# Mutations in a minibinder against a Pseudomonas DUF4398 protein

The target was a DUF4398 domain-containing protein from Pseudomonas, with this sequence, possibly a single domain: MLQRLSVTLLVSSFALLAACATHVDSTSEASFSASMVAISQGLDLEQKAAFDRALTVVREAYGLDRARMAKALDGKDAEDVLDLAADIREKQDEAALAQAEKDQAAHLESSKANLAQYTEHCEALEAKRLAEDPDSRGPSRFEAHVCASADSYERTVDNLEEMTAQQYKDADKDTISQLKLD

The starting design was a 68-residue minibinder: MSSSSSRAARLLRALRALQEAINQIISYLFDQYFSSDSDSEDIEDALFFLMRLRAKNQRALFRARRAA

Here is the predicted structure of the unmutated complex.
């Protein structure tokens, strides 16, 4: 009688443990792998794809620090893993935007300094040319280049002042390249 | 792995240092150019080269920041 109740309790406990396998179990490497398989088996094809993408985000964020990754995943069901991946992406996007703000500000500051310098030199070269030859037909190749560089930096400053940090972050190579002299 | 991140940081520091050095040389050569009694073609040629080098280095800085 008592042994039959004990076997029933053990079977019920085993079924309860199997039901708990819908969550990540980081107790050991074996339990971690088994719980991942169990979670994935409970998902349809579209859910599996989303879960695998979320795990990729988590794995990439933690890199080689598998212990911290396992701790962060421990006790999570599939939806919780998706939420964790979304939080990680949000933090990564916020950090990337913050870095773009810094890069844009540095680019703007450098461009303003170059604009001021090239404008000063362009004006000085023109004044020198006209003082030496009031009937000059136009600038030398050197003066023309310096003055064109001033014009290019003026456009670059204007563009950088009008761009949002998000636009700067998302700018392709051609957009940034065009800030150079065109 | 911090080796890749450390290499990127060293590259950025090197490119910033190069930009600073190029800017100082350009400033010096313009001062010499305007102090001269005659237009020095050698100074103009050096300034052409350095202004192009500065532009290339700025693009390298941009690429290095985006890769980080």

The site was largely helical. Binder F30, Y33 and F34, on the first helix, covered a patch formed by target H121, A124, L125 and F142. On the second helix, binder E44, L47, F48 and M51 lay against a surface including target Y118, F142 and H145, while R54 hydrogen-bonded to target N114 and Y118. Binder loop residue D39 formed a salt bridge with target K128.

All structures and outcomes described here came from computation, and none was measured experimentally. Each design was made from, and compared with, the best so far, called the incumbent. Throughout, residues numbered up to 68 belong to the binder and higher numbers to the target.

## F30->I and D39->F

The design carrying F30->I and D39->F came out far behind in the prediction. It gave up the aromatic ring against target H121 and F142 along with the charge that paired with K128. The new complex could not be modelled reliably, and neither mutation could be blamed individually.

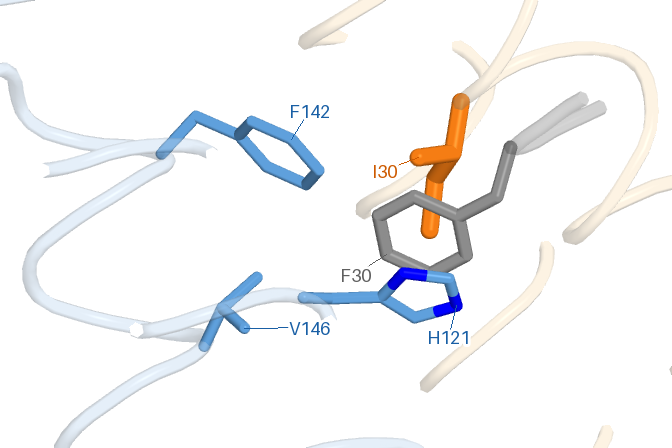
F30->I near target H121, F142 and V146, with the old side chain gray, the new one orange and target residues blue. These views use one predicted model apiece and draw its polar contacts as dashes; only those that persist from model to model count as bonds in the text.

## S38->G

S38->G left predicted binding about the same. Neither residue at this loop position held a lasting contact with the target. The neighbouring D39 lost its salt bridge to K128, while Y33 and M51 gained packing contacts, with no net benefit.

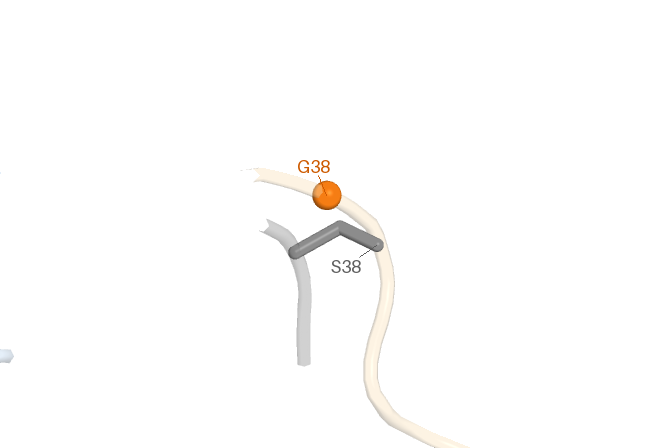
S38->G, with no target residue near enough to draw.

## F34->M

F34->M gave a better predicted binder and became the incumbent. Phenylalanine had rested against target H121, A124 and L125; methionine kept the latter two and reached K128. Binder F30 moved off F142 and onto A124 and L125, and Q58 gained a hydrogen bond to target S110. A flexible, unbranched side chain may have left more room for the F30 ring on this patch.

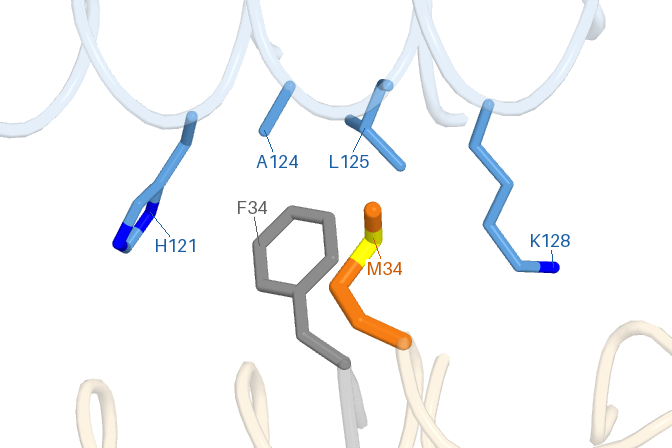
F34->M beside target H121, A124, L125 and K128.

## E44->K

With E44->K, the design drew level with the incumbent in the prediction. Both residues leaned against target F142, suggesting that their hydrocarbon stems mattered more there than their opposite charges. The D39 salt bridge disappeared without evident cost.

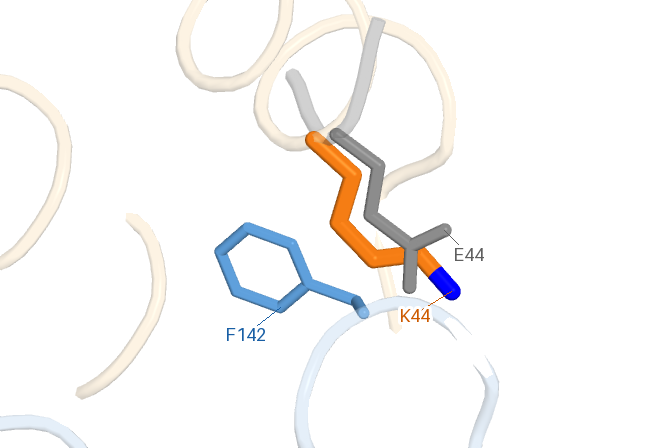
E44->K beside target F142.

## F30->L and L47->F

Combining F30->L with L47->F produced a far poorer predicted binder. The binder adopted a different pose, in which position 30 kept target H121 but exchanged A124 and L125 for Y118 and F142. The new ring at 47 added H145 to its F142 contact. Either change in shape could have disturbed the fit.

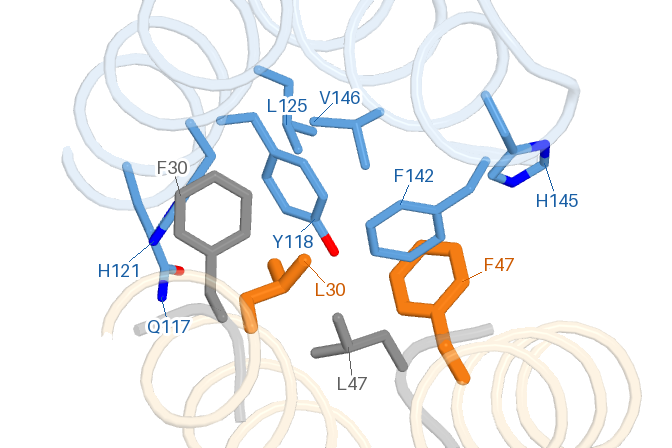
F30->L and L47->F among target residues including Y118, H121, L125, F142 and H145.

## D37->P

D37->P made little difference to the prediction. The loop aspartate had no persistent partner and proline only grazed target E132, so the position appeared peripheral.

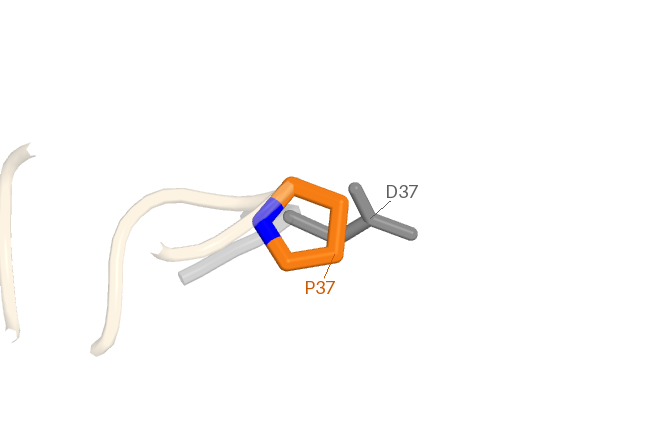
D37->P, with no target residue within drawing range.

## Y33->N

The single mutation Y33->N put the design far behind in the prediction. Asparagine still met target L125 and F142 and added a backbone hydrogen bond with K128, but the pose shifted. Binder I26 and L29 came against F142, while M34 lost L125, F48 lost F142 and the D39 salt bridge broke. A small polar amide probably could not replace the broad tyrosine ring against these hydrophobic target residues.

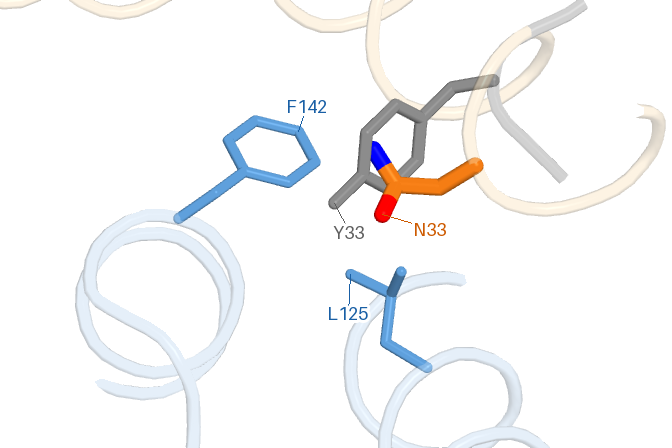
Y33->N beside target L125 and F142.

## F30->S and R54->N

A far poorer predicted binder resulted from F30->S with R54->N. Serine hydrogen-bonded to target H121 but left A124 and L125. Asparagine at 54 bonded to N114 and Y118 instead of Q117 and Y118, and lacked the arginine's packing against Y118. The new hydrogen bonds apparently did not repay the lost nonpolar contact, although the two mutations could not be separated.

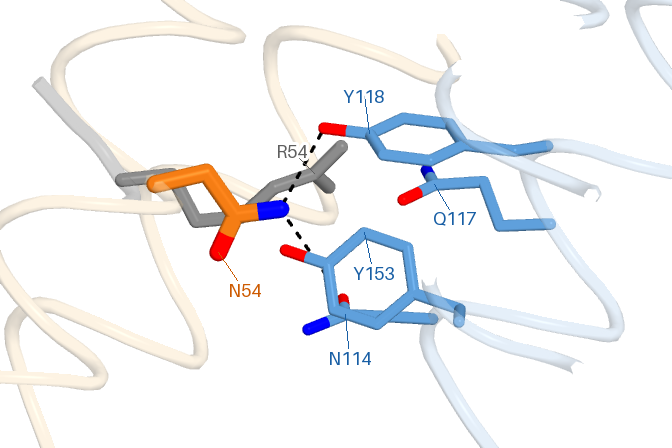
R54->N near target N114, Q117, Y118 and Y153.

## F48->P and R66->K

F48->P together with R66->K came out behind in the prediction. Proline retained target F142 and H145 but lost R141, and, having no backbone NH, may have strained the second helix. Arginine 66 had hydrogen-bonded to the backbone of target Y168, K169 and A171, which lysine merely brushed. This design alone did not show which loss mattered.

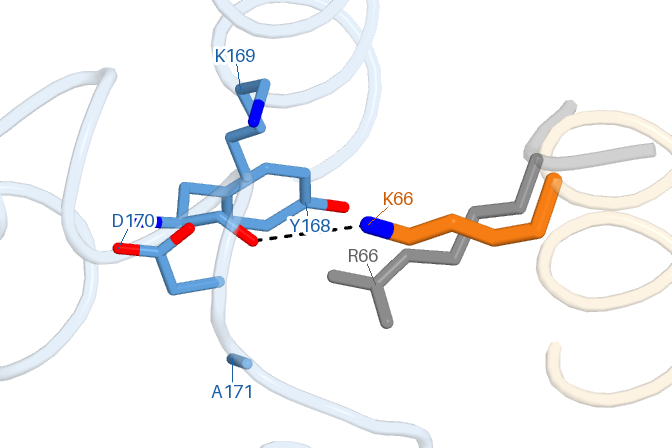
R66->K near target Y168, K169, D170 and A171.

## R59->D

The prediction was essentially unchanged by R59->D. Arginine had lain against target K173, whereas aspartate sat near the similarly charged D174, and the D39 salt bridge was lost. These contacts looked unfavorable and did not explain the tolerance.

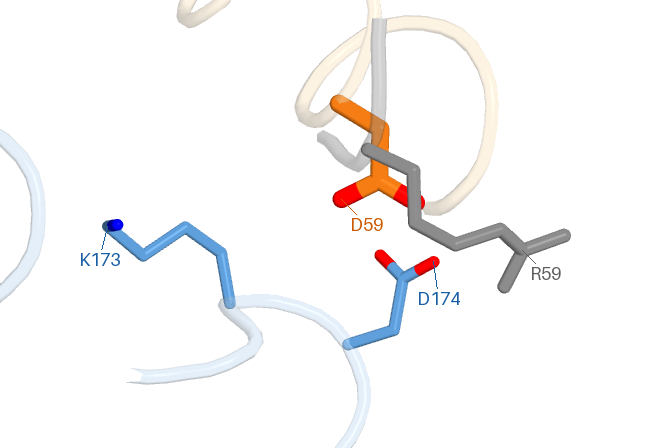
R59->D near target K173 and D174.

## M51->T

M51->T was neither a better nor a poorer predicted binder. The smaller threonine preserved the contact with target Y118, so methionine's length seemed unnecessary.

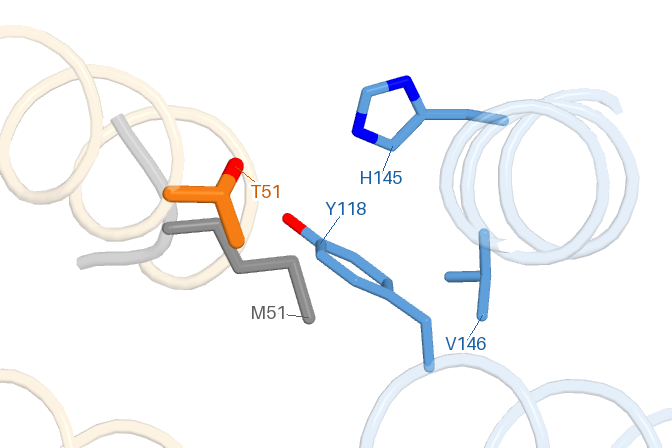
M51->T near target Y118, H145 and V146.

## N23->T and M34->E

The pair N23->T and M34->E roughly matched the incumbent in the prediction. Position 23 only skimmed target Q117 in either form. Glutamate at 34 kept A124, gave up L125 and K128, and hydrogen-bonded to H121, while F30 moved from A124 and L125 to F142 and V146. Like methionine, glutamate has a flexible stem, and its new bond may have offset the lost packing.

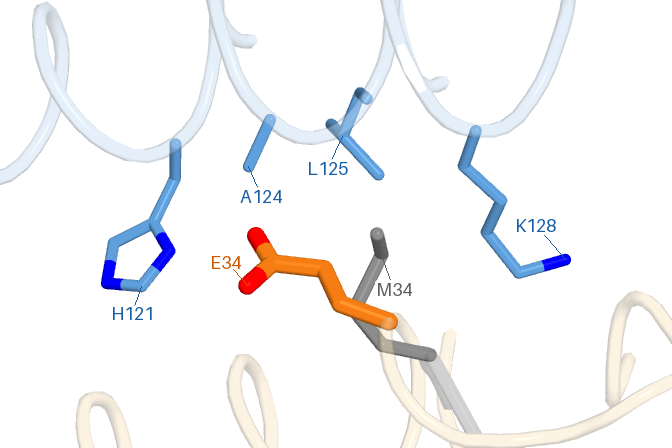
M34->E beside target H121, A124, L125 and K128.

## Q58->S and R65->K

Q58->S with R65->K brought no clear change in predicted binding. Position 58 traded its hydrogen bond to target S110 for contact with D182, and position 65 left D103 for a marginal approach to A106. Neither original contact appeared essential.

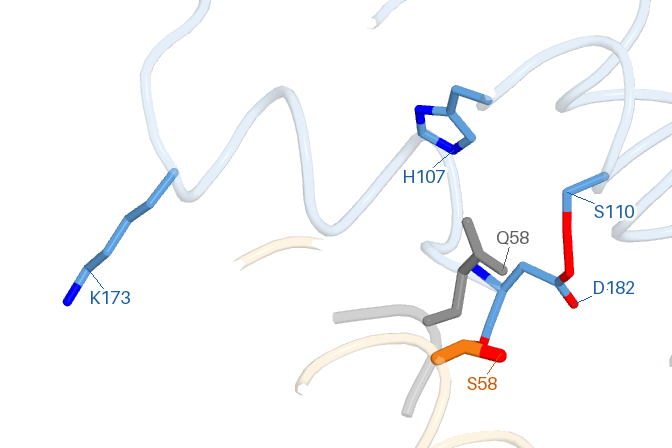
Q58->S near target H107, S110, K173 and D182.

## S36->A and E44->L

Introducing S36->A and E44->L left the design about even in the prediction. Alanine lost the serine's faint contact with target K128, and leucine sat against F142 as glutamate and lysine had. F30 regained F142, while the D39 salt bridge and the contact of F62 with target H107 were lost. Added hydrophobicity at 44 brought no visible advantage in this pairing.

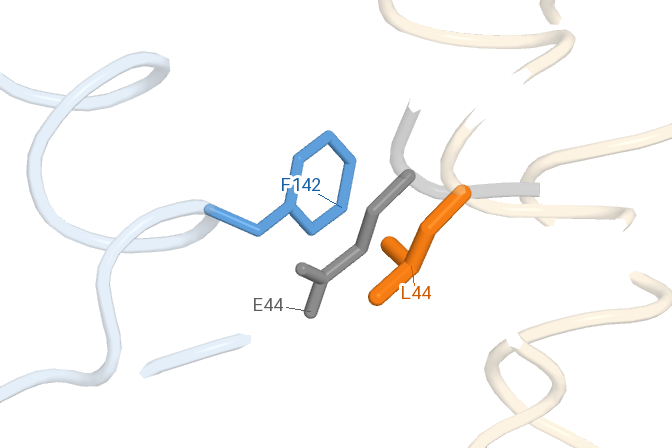
E44->L beside target F142.

## Y28->F

Y28->F had no appreciable predicted effect. It removed a hydroxyl from a first-helix residue that did not consistently engage the target in either form.

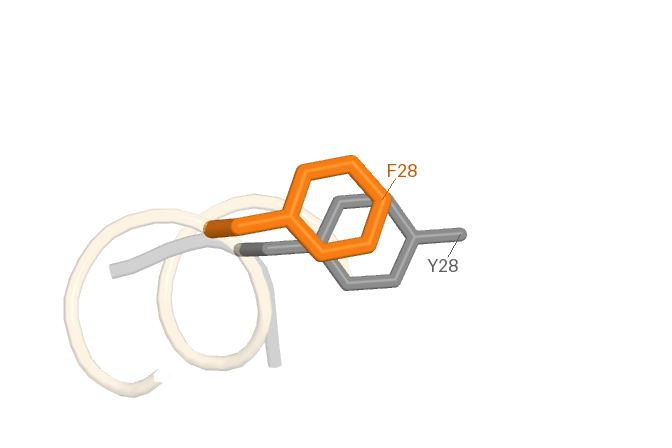
Y28->F, with no target residue close enough to show.

## R54->K

After R54->K, predicted binding stayed much as it was. Lysine kept a hydrogen bond to target Q117 and exchanged Y118 for N114, and M51 gained contact with H145. Either long, positively charged donor seemed to suit this polar stretch.

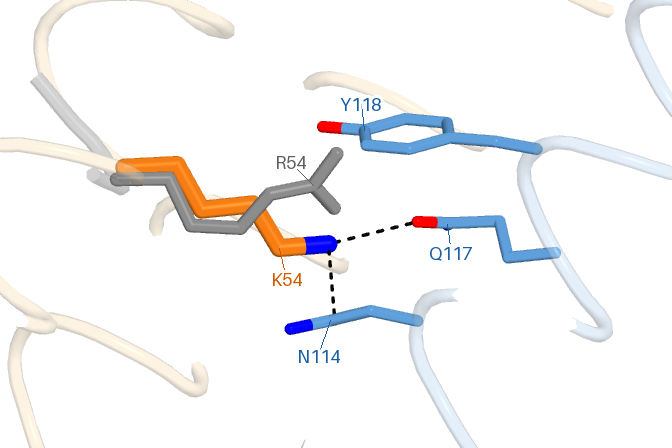
R54->K near target N114, Q117 and Y118.

## R66->K

On its own, R66->K came out level in the prediction. The hydrogen bonds to the backbone of target Y168, K169 and A171 vanished, leaving only a glancing contact with D103. Those bonds therefore seemed dispensable, which pointed to F48->P as the likelier cause of the earlier double mutant's setback.

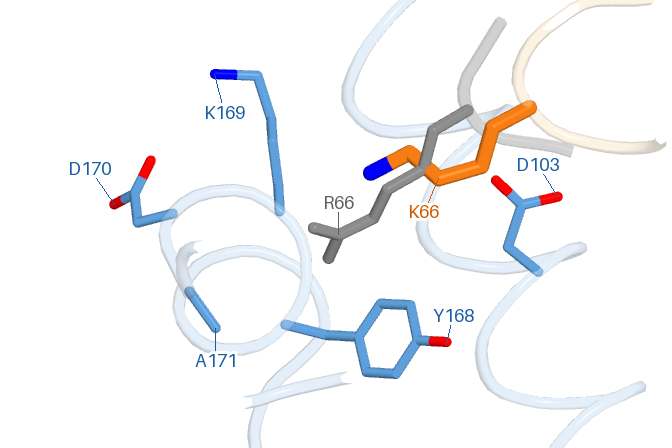
R66->K near target D103, Y168, K169, D170 and A171.

## F48->L and F62->R

The design with F48->L and F62->R came out ahead in the prediction and became the incumbent. Leucine, which favors helices, kept target F142 and H145 while losing R141. Phenylalanine 62 had rested against H107, Y168, K173 and I176; arginine stayed against H107, hydrogen-bonded to it and formed a salt bridge with D174. The bond between Q58 and S110 was lost. A charged donor plausibly suited this polar end of the site, but neither mutation was tested alone.

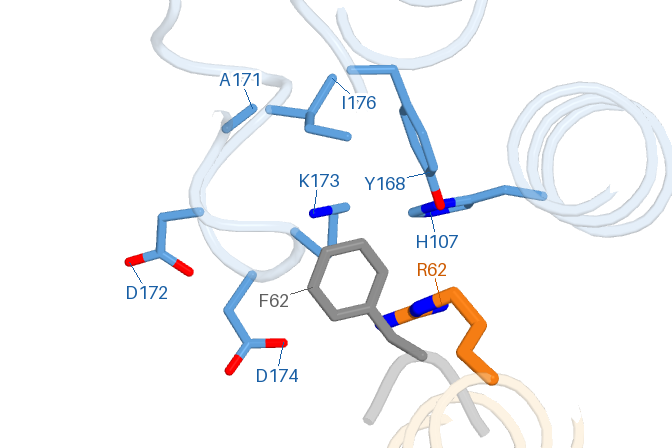
F62->R among target residues including H107, Y168, K173, D174 and I176.

## The final design

The best design carried F34->M, F48->L and F62->R, and was a far better predicted binder than the start, with a confidently modelled interface. Its sequence was: MSSSSSRAARLLRALRALQEAINQIISYLFDQYMSSDSDSEDIEDALLFLMRLRAKNQRALRRARRAA

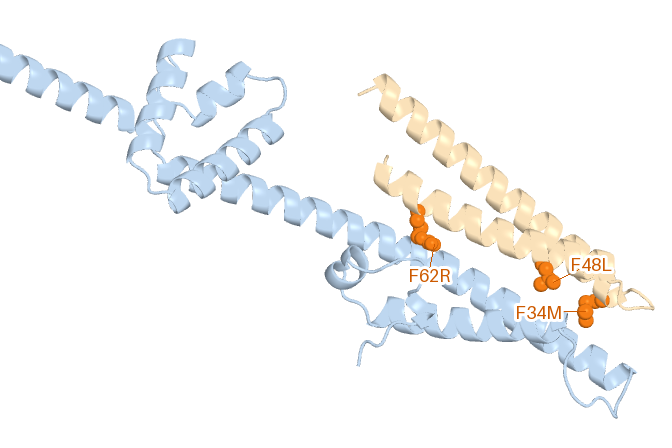
The final complex, with the target pale blue, the binder pale orange and the side chains that differ from the start as orange spheres.

## What the predictions favored

The predictions favored aromatic cover over target H121, A124, L125 and F142, supplied by binder F30 and Y33. The evidence was direct for Y33. Every replacement of F30 fell far behind, but each came with a second mutation. At neighbouring position 34, flexible methionine was preferred to phenylalanine, and glutamate was tolerated alongside N23->T.

On the second helix, the favored design set leucines at 47 and 48 against target F142, with L48 also meeting H145. Methionine or threonine served at 51 against Y118, and arginine or lysine at 54 near Q117. Arginine at 62 engaged H107 and D174, though its credit was shared with L48.

The changes to avoid were a small polar residue at 33 and, less certainly, loss of the ring at 30 or a proline at 48. The D39 salt bridge to target K128 and the hydrogen bonds from R66 could be lost with little predicted cost, and positions 28, 37, 38, 44 and 59 accepted the substitutions tried.